Shaping an antibody against an Actinocatenispora N-acetyltransferase domain protein

The target, an N-acetyltransferase domain-containing protein from Actinocatenispora, has this sequence: MNTIEVPEVRDAGAVARMHLRAWYETYDQDGSGVDAAWIAQNLGHLGTAAGIDGWAAEIAVARREPERVFCRIVRTITEVGATTDGATAIDAVTGAGTVRADGDAGGGAPVVGFLYGRRADTVTLGPMYLLAEAQGTGVADLLMGEFLGWAGAAPIRLWVSEFNTRAVRFYTRYGFVATGERELWRDRLRNVRMVRPAGG

The starting binder is an antibody Fv with these heavy-chain and light-chain variable domains: VH: EVKLLESGGGLVQPGGSLKLSCAASGFTFGDAYMNWVRQAPGKGLEWIGEIKLPFGLINYTPSLKDKFIISRDNAKNTLYLQMIKVRSEDTALYYCVRGKDSIEPFESWGQGTLVTVSA VL: QAVVTQESALTTSPGETVTLTCRSSTGAITEEKHVNWVQEKPDHLFTGLIGGTSKRFPGVPARFSGSLIGDKAALTITGAQTEDEAIYFCALSGENGYVFGGGTKLTVL

Computed backbone of the complex, before any changes:
């Protein structure tokens, strides 16, 4: 079972580590244009104090200025304590639900996804990531629903990796269309711009 | 009216440390792409690094990665550059540079702060 | 790591059209490189001119335009003015952030 919530600043460590893991799950595969070594070199700071501080700062802004910054995290909750036997909960925790002493300062169930967005001159969506155990559970649609409710009628812009056809299909279902604008992020990742027109 | 004011430059001995500040106004600091760039005497421009939002993703010129630390304080609208174990070749004007995004990163420049490394 | 090459110096006259170029050691410059152009005037006064290869920043005179020509990026000044005498840097995105060219000193006589 997955829950969606506004993160606390103390969740920054768990979110940052999940963010780095999501990069490996998403891009450390054939056809992406990058590999594990490149990810470590370019995104590995997410596993350090610098990356945790960056997430803490964004979470603090999201809590202080919720009209300007949208942030939601996804936690996976094991229901073992709700009822009888623990056999079912074992499968629910095998991927992300390792309940070791890493319950860290955040103290919560494991973070398995997030959606971040900003409102400035325009509304931007992203980044958005789900770990494999959260994919196909319907939680992506719930996150998008909350984001669209927050964005209102405003047009929404995002960048998405051309390689990540699953994400492209997901955004297409919600009315995003490619604009033809492109970038080559750090000379390796080809991103395309998508826009969801104003809801009016 | 974007304004960027660098400070904290001055004389420093080789091996020493210095922390530069850039006070920013006239835009929403939390939304900006921020860069440090330097120009040594009689030389061209050298990009030091960027801090891009969201999440404080920081990237550096590889040769400078272990010498400089970029950080920010959004509550104070301030960008920082921590310099450690400075050498004579670090003598330069240091510029705070604001851009719109990774495509247009070099729109607005401060006037620079001079760091002089000498014995 | 890319080496970005620009003409070291060019001379033009008021009213003339001049084109400054920017070349990458890693190959042809494409739209995905998002070329930027920066002007340095005396006493180290820097101003952004062009971002995203061809987009003028607010307040930049219309005589400045950015483009791709063949395998290079170009900054064209159509009808150069005496105040355009400056050093012009291009910057290209690369694997580890941005790399500046060596700069072109433009003299307007």
């Amino acid at each position: 079972m997955n829950t969606i919530e506004v993160p606390e600043v103390r969740d920054a460590g768990a979110v940052a580590r999940m963010h780095l893991r999501a990069w490996y799950e998403t891009y450390d595969q054939d056809g992406s244009g990058v590999d594990a070594a490149w990810i470590a070199q370019n995104l590995g700071h997410l596993g350090t104090a610098a990356g945790i501080d960056g997430w803490a700062a964004e979470i603090a802004v999201a809590r202080r200025e919720p009209e300007r910054v949208f942030c939601r995290i996804v936690r996976t909750i094991t229901e073992v304590g709700a009822t009888t036997d623990g056999a079912t909960a074992i499968d629910a925790v095998t991927g992300a639900g390792t309940v070791r002493a890493d319950g860290d300062a955040g103290g919560g169930a494991p973070v398995v996804g997030f959606l971040y967005g900003r409102r400035a001159d325009t509304v931007t969506l992203g980044p958005m990531y789900l770990l494999a155990e959260a994919q196909g559970t319907g939680v992506a649609d719930l996150l998008m629903g909350e984001f669209l409710g927050w964005a209102g009628a405003a047009p929404i812009r995002l960048w998405v990796s051309e390689f990540n056809t699953r994400a492209v299909r997901f955004y297409t279902r919600y009315g995003f269309v490619a604009t033809g604008e492109r970038e080559l992020w750090r000379d390796r990742l080809r991103n395309v711009r998508m826009v969801r027109p104003a809801g009016g | 009216e974007v304004k960027l004011l660098e400070s904290g430059g001055g004389l420093v001995q080789p091996g020493g440390s210095l922390k530069l500040s850039c006070a920013a106004s006239g835009f929403t600091f939390g939304d900006a792409y921020m860069n440090w760039v330097r120009q040594a005497p009689g030389k061209g421009l050298e990009w030091i690094g960027e801090i891009k939002l969201p999440f404080g993703l920081i990237n550096y010129t590889p040769s400078l990665k272990d010498k400089f630390i970029i950080s920010r304080d959004n509550a104070k609208n301030t960008l920082y550059l921590q310099m450690i174990k400075v050498r004579s070749e670090d003598t330069a004007l240091y510029y705070c540079v604001r851009g719109k995004d990774s495509i247009e990163p070099f729109e607005s420049w401060g006037q620079g702060t001079l760091v002089t490394v000498s014995a | 790591q890319a080496v970005v090459t620009q003409e070291s110096a060019l001379t033009t006259s008021p009213g003339e059209t001049v084109t400054l170029t920017c070349r990458s050691s890693t190959g042809a410059i494409t739209e995905e490189k998002h070329v930027n152009w920066v002007q340095e005037k005396p006493d180290h006064l820097f101003t952004g001119l062009i971002g995203g290869t061809s987009k003028r920043f607010p307040g930049v005179p219309a005589r400045f335009s950015g483009s791709l020509i063949g395998d290079k990026a170009a900054l064209t000044i159509t009808g150069a003015q005496t105040e355009d005498e400056a050093i012009y840097f291009c910057a290209l995105s690369g694997e580890n952030g941005y790399v500046f060219g060596g700069g072109t000193k433009l003299t307007v006589l």

Numbering is sequential along each chain, and residues without a heavy-chain or light-chain label are the target's. At the outset, heavy-chain CDR-H2 rests on helix residues His45, Trp55 and Glu58 and strand residues Tyr116 and Pro127. CDR-H1 meets Arg68 and Arg118, while CDR-H3 and the light-chain loops engage the charged stretch from Arg182 to Arg190.

All structures and changes in binding here are computed, not measured. Each candidate is built on and compared with the reference, the best design so far.

Candidate 1, containing heavy-chain p.Leu57Ala + light-chain p.Glu95Asn, is predicted to bind more loosely. In the reference, heavy-chain Leu57 packs against His45 and light-chain Glu95 forms a salt bridge with Arg188. Both replacements are shorter and may fall short of those partners, but no reliable pose emerges to confirm this.

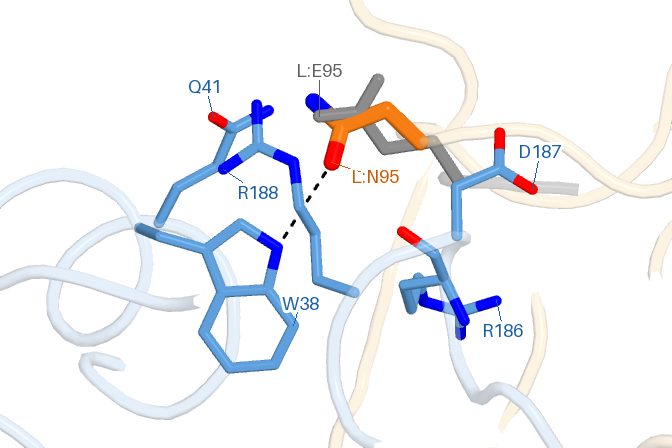
Light-chain p.Glu95Asn near Trp38, Asp187 and Arg188, with the old side chain gray, the new one orange and target residues blue. Only one of the repeated predictions is pictured each time, with dashes for its possible hydrogen bonds; the description keeps to bonds found in a majority of the models.

Candidate 2, bearing light-chain p.Lys33Arg + p.Gly94Lys, is expected to stick less well than the reference. Light-chain Lys33 normally pairs with Asp187, and light-chain Gly94 grazes Arg186 and Asp187. Added bulk and positive charge may crowd this loop, although the candidate's placement is too uncertain to tell.

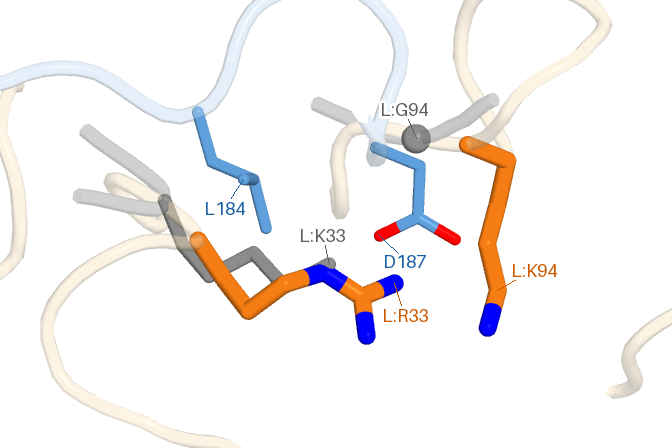
Light-chain p.Lys33Arg + p.Gly94Lys with Leu184 and Asp187.

If the binder takes on light-chain p.Glu32Asn + p.Glu95Val, its engagement is predicted to be badly impaired. Light-chain Glu32 lies along Arg182, Glu183 and Leu184 and forms salt bridges with Arg182 and Arg190. Neither neutral replacement can make a salt bridge, a plausible cost, though the model finds no dependable pose. The starting design remains the reference.

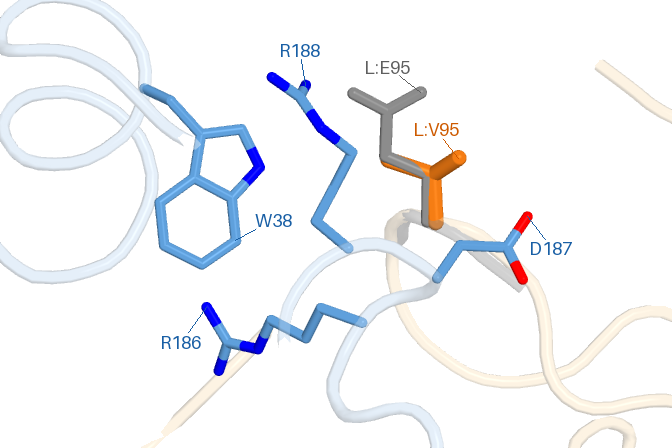
Light-chain p.Glu95Val, laid onto the earlier design's pose, near Trp38 and Arg188.

After heavy-chain p.Thr28Ile + p.Asn59Gly, the binder is predicted to bind tighter. Heavy-chain position 28 trades a glancing contact with Arg68 for nonpolar packing on Ala120, while glycine at heavy-chain 59 largely withdraws from Arg186. The pose shifts, moving heavy-chain Leu57 onto Trp23 and Leu43 and heavy-chain Ile58 onto His45. This repacking may outweigh a lost salt bridge to Arg68. The pair joins the reference.

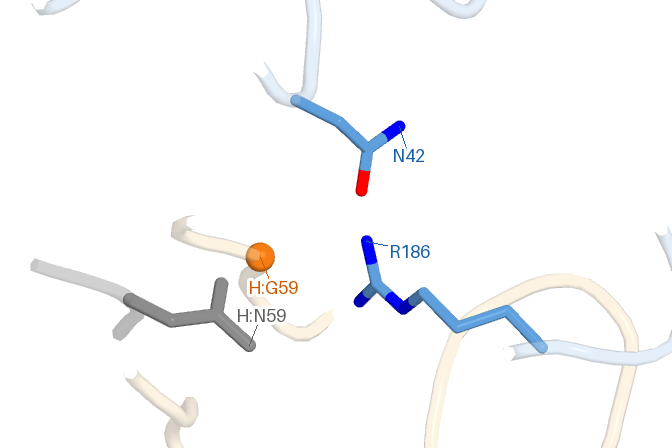
Heavy-chain p.Asn59Gly with Asn42 and Arg186.

Candidate 5, containing heavy-chain p.Gly30Ser + light-chain p.Lys33Arg, is predicted to bind more loosely. The serine hydrogen-bonds to Arg68 and Arg118, where glycine only brushed Arg118, and the new arginine keeps the Asp187 salt bridge. Heavy-chain Leu57 leaves Trp23, but the contacts do not clearly explain the decline.

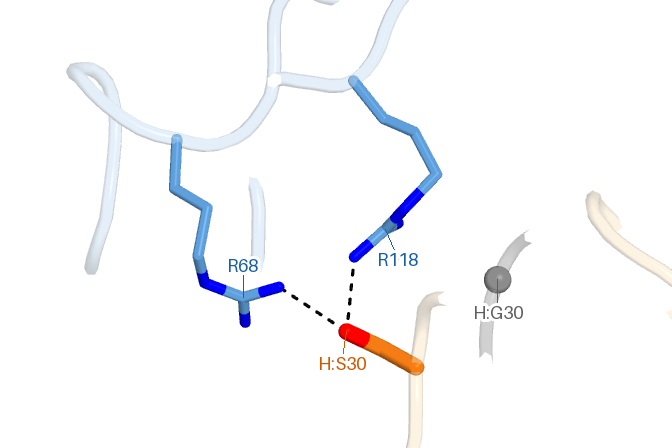
Heavy-chain p.Gly30Ser with Arg68 and Arg118.

The binder bearing heavy-chain p.Leu53Pro + p.Ile58Leu is expected to stick better and becomes the reference. Proline lightly touches Arg118, where leucine had no steady partner, and may stiffen CDR-H2. Heavy-chain Leu58 keeps the packing on His45 and adds a hydrogen bond from its backbone. The pose shifts again, returning heavy-chain Leu57 to His45 and restoring the salt bridge from heavy-chain Asp31 to Arg68.

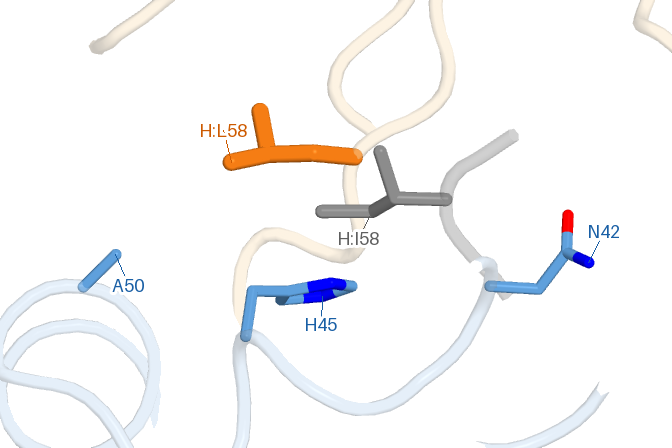
Heavy-chain p.Ile58Leu with Asn42, His45 and Ala50.

With heavy-chain p.Gly30Thr + p.Leu58Ile, engagement is expected to be impaired. Threonine merely skims Arg118, as glycine did. Isoleucine still packs against His45 but lacks the backbone hydrogen bond, perhaps because branching near the backbone alters the loop's fit. Heavy-chain Leu57 loses His45 and heavy-chain Asp31 loses Arg68, and new polar contacts to Glu183 and Trp185 apparently do not compensate.

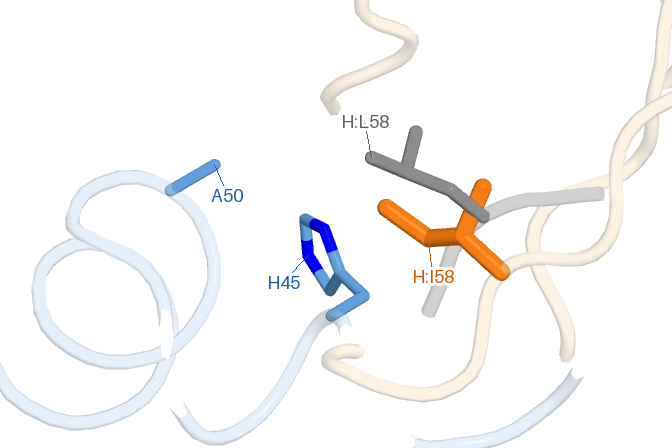
Heavy-chain p.Leu58Ile with His45 and Ala50.

After heavy-chain p.Asp101Ser + light-chain p.Ser93Asn, the binder is predicted to bind tighter, and both mutations are carried forward. Heavy-chain position 101 has no steady target contact either way. Light-chain Asn93 packs on Trp185 and hydrogen-bonds to Arg186, whereas serine only grazed Leu184 and Asp187. The longer polar side chain is the visible explanation, but removing the aspartate's charge could also matter.

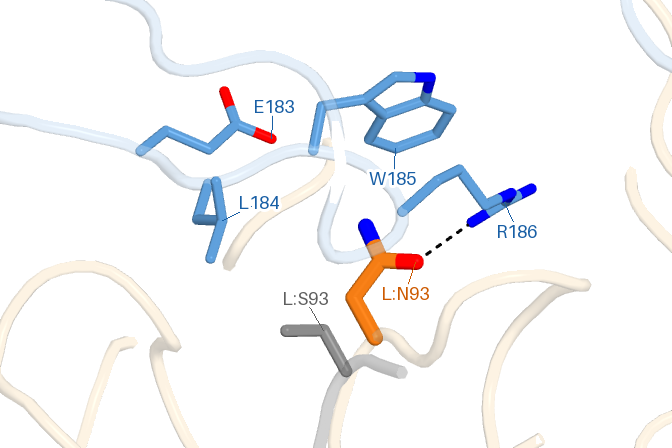
Light-chain p.Ser93Asn with Leu184, Trp185 and Arg186.

Candidate 9, containing heavy-chain p.Pro53Trp + light-chain p.Gly94Gln, is predicted to bind far more loosely. Tryptophan goes well beyond proline's light contact, packing against Tyr116, Arg118 and Thr124 and hydrogen-bonding to Tyr116. Glutamine, like glycine, hardly reaches Arg186 and Asp187. Meanwhile heavy-chain Pro54 loses Glu58 and heavy-chain Leu57 loses His45, suggesting that the large ring gains contacts by unseating its neighbors.

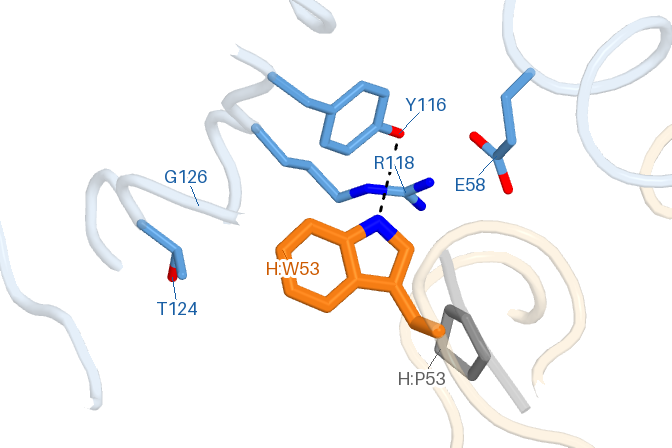
Heavy-chain p.Pro53Trp with Glu58, Tyr116, Arg118 and Thr124.

The binder bearing heavy-chain p.Gly30Ser + light-chain p.Gly97Gln is expected to stick much less well. Serine gains only a faint contact with Arg68, and glutamine loses glycine's faint contact with Arg186. Light-chain Asn93 also drops its hydrogen bond to Arg186. These modest changes hardly explain the result; the loops may need backbone shapes that glycine adopts most easily.

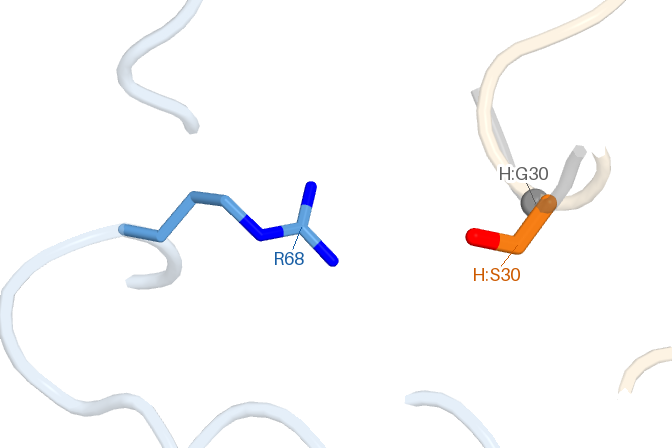
Heavy-chain p.Gly30Ser with Arg68.

If the binder takes on heavy-chain p.Glu50Asp + p.Leu58Ser, its engagement is predicted to be severely impaired. Aspartate retains glutamate's salt bridge with Arg186. Serine gives up both the packing and the hydrogen bond at His45, bonding backbone to backbone with Asn42 instead. Heavy-chain Phe55 comes off His19 and Pro127, so losing the leucine's bulk may unsettle the whole hydrophobic loop.

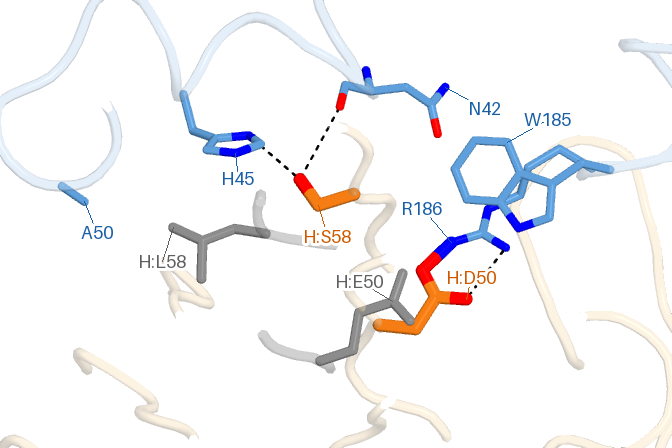
Heavy-chain p.Glu50Asp + p.Leu58Ser with Asn42, His45 and Arg186.

After light-chain p.Asn93Pro + p.Glu95Lys, the binder is expected to bind tighter and becomes the reference. Proline surrenders asparagine's hold on Trp185 and Arg186. Lysine replaces the Arg188 salt bridge with a nearby like charge, yet still packs on Arg188, now also packs on Trp38, and hydrogen-bonds to Trp38 through its backbone. Light-chain Asn96 gains a hydrogen bond to Asn42. A better-seated CDR-L3 may offset the less favorable charge.

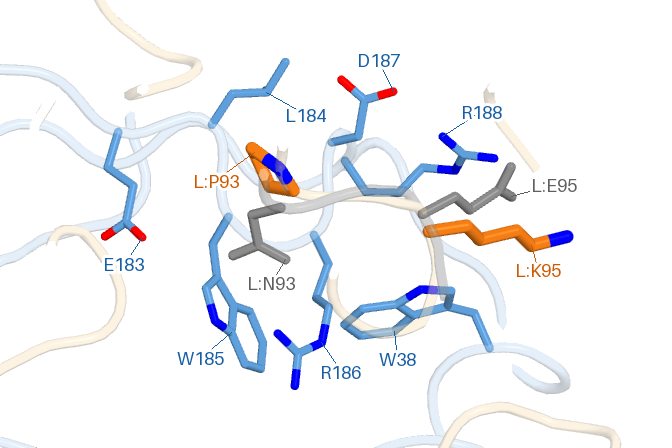
Light-chain p.Asn93Pro + p.Glu95Lys with Trp38, Trp185, Arg186 and Arg188.

Candidate 13, containing heavy-chain p.Leu57Phe + light-chain p.Pro93Leu, is predicted to bind far more loosely. In the reference, heavy-chain Leu57 fits against His45 and Leu46, and light-chain Pro93 sits lightly by Leu184, Arg186 and Asp187. Either larger side chain could crowd its site, but without a trustworthy pose this remains conjecture.

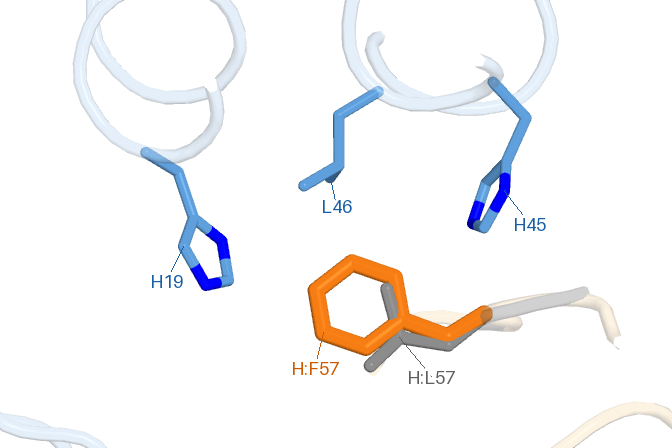
Heavy-chain p.Leu57Phe, laid onto the earlier design's pose, with His19, His45 and Leu46.

The binder bearing heavy-chain p.Leu57Ile + light-chain p.Lys95Glu is expected to stick about as well as the reference, which stays unchanged. Isoleucine keeps Leu46 and exchanges His45 for Leu43. Glutamate restores the Arg188 salt bridge and retains the backbone bond to Trp38. Unless the two mutations cancel, charge at light-chain 95 seems secondary, and the earlier gain may owe more to light-chain Pro93.

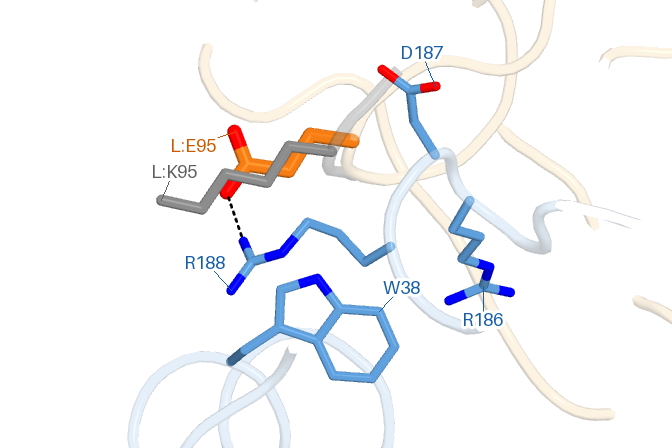
Light-chain p.Lys95Glu with Trp38 and Arg188.

With heavy-chain p.Asp31Ser + p.Leu58Ile, engagement is expected to be greatly impaired. Serine cannot replace the aspartate's salt bridges with Arg68 and Arg118, and isoleucine at heavy-chain 58 has previously lacked the backbone bond to His45. Two anchors may be weakened together, though no convincing pose is available to check.

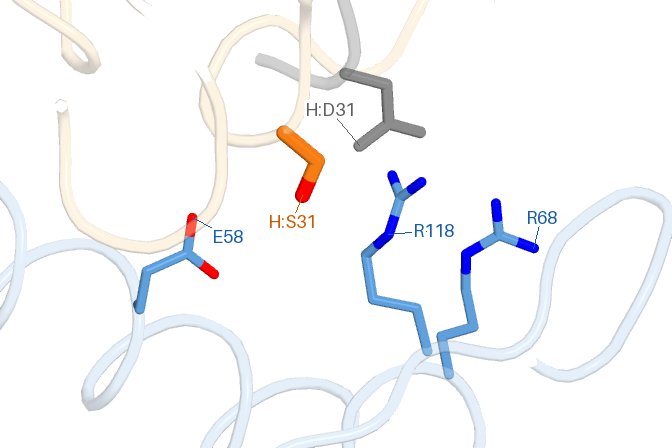
Heavy-chain p.Asp31Ser with Glu58, Arg68 and Arg118.

After heavy-chain p.Gly59Arg + p.Ile103His, the binder is predicted to bind much more loosely. Histidine keeps isoleucine's packing on Trp159 and Glu183 and adds a hydrogen bond to Glu183. Arginine presses a positive charge against Arg186, which glycine scarcely touched. Repulsion and crowding there are plausible causes, and polar contacts with Trp38, Gln41 and Arg182 also disappear.

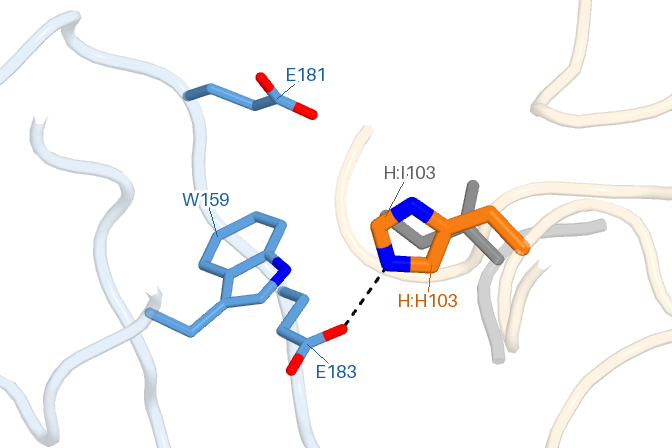
Heavy-chain p.Ile103His with Trp159, Glu181 and Glu183.

Candidate 17, containing heavy-chain p.Pro53Leu + light-chain p.Thr26Lys, is predicted to bind far more loosely. Neither new residue has a steady partner, whereas proline brushed Arg118 and threonine brushed Asp187. Heavy-chain Phe55 leaves His19, and light-chain Lys95 stops packing on Trp38. This fits the idea that proline shapes CDR-H2, though the light-chain mutation may share the cost.

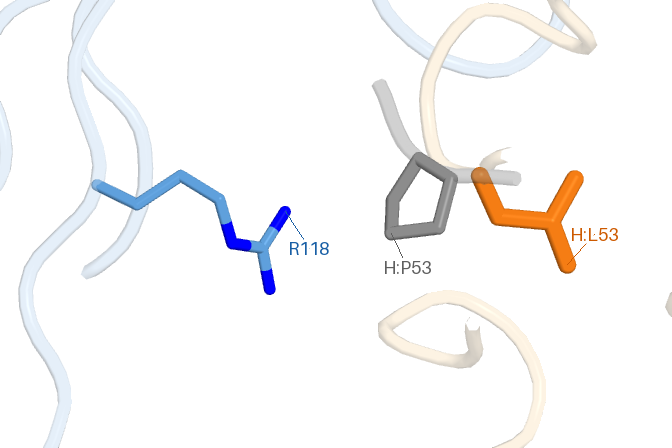
Heavy-chain p.Pro53Leu with Arg118.

The best design overall is candidate 12, predicted to bind far better than the start, with a confidently modelled interface. It carries heavy-chain p.Thr28Ile + p.Leu53Pro + p.Ile58Leu + p.Asn59Gly + p.Asp101Ser and light-chain p.Ser93Pro + p.Glu95Lys.

Its sequence is: VH: EVKLLESGGGLVQPGGSLKLSCAASGFIFGDAYMNWVRQAPGKGLEWIGEIKPPFGLLGYTPSLKDKFIISRDNAKNTLYLQMIKVRSEDTALYYCVRGKSSIEPFESWGQGTLVTVSA VL: QAVVTQESALTTSPGETVTLTCRSSTGAITEEKHVNWVQEKPDHLFTGLIGGTSKRFPGVPARFSGSLIGDKAALTITGAQTEDEAIYFCALPGKNGYVFGGGTKLTVL

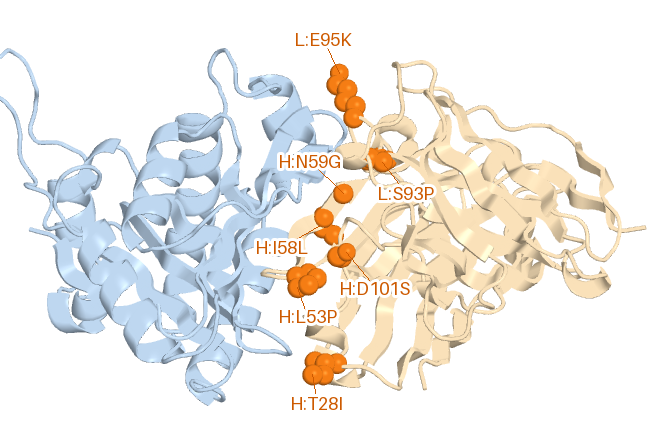
The whole final complex, with the target pale blue, the binder pale orange and side chains that differ from the start as orange spheres.

Because mutations came in pairs, the preferences at single positions are inferences. The predictions favor a hydrophobic CDR-H2, with heavy-chain Pro54 and Phe55 against Glu58 and Tyr116, leucine or isoleucine at heavy-chain 57 beside Leu46, and leucine at heavy-chain 58 on His45. Proline at heavy-chain 53 and glycine at heavy-chain 59 appear to support that fit.

Around this patch, they favor keeping complementary charges: heavy-chain Asp31 with Arg68 and Arg118, heavy-chain Glu50 with Arg186, light-chain Glu32 with Arg182 and Arg190, and light-chain Lys33 with Asp187. Heavy-chain Ser102 and Ile103 cover Glu183 and Trp159. In CDR-L3, they favor proline at light-chain 93 and a long side chain of either charge at light-chain 95, near Trp38 and Arg188.

They argue against replacing glycine at heavy-chain 30 or light-chain 94 and 97, placing bulky residues at heavy-chain 53, putting alanine or an aromatic ring at heavy-chain 57, and setting arginine at heavy-chain 59 against Arg186. Extra contacts at one position are a poor guide when its neighbors lose theirs.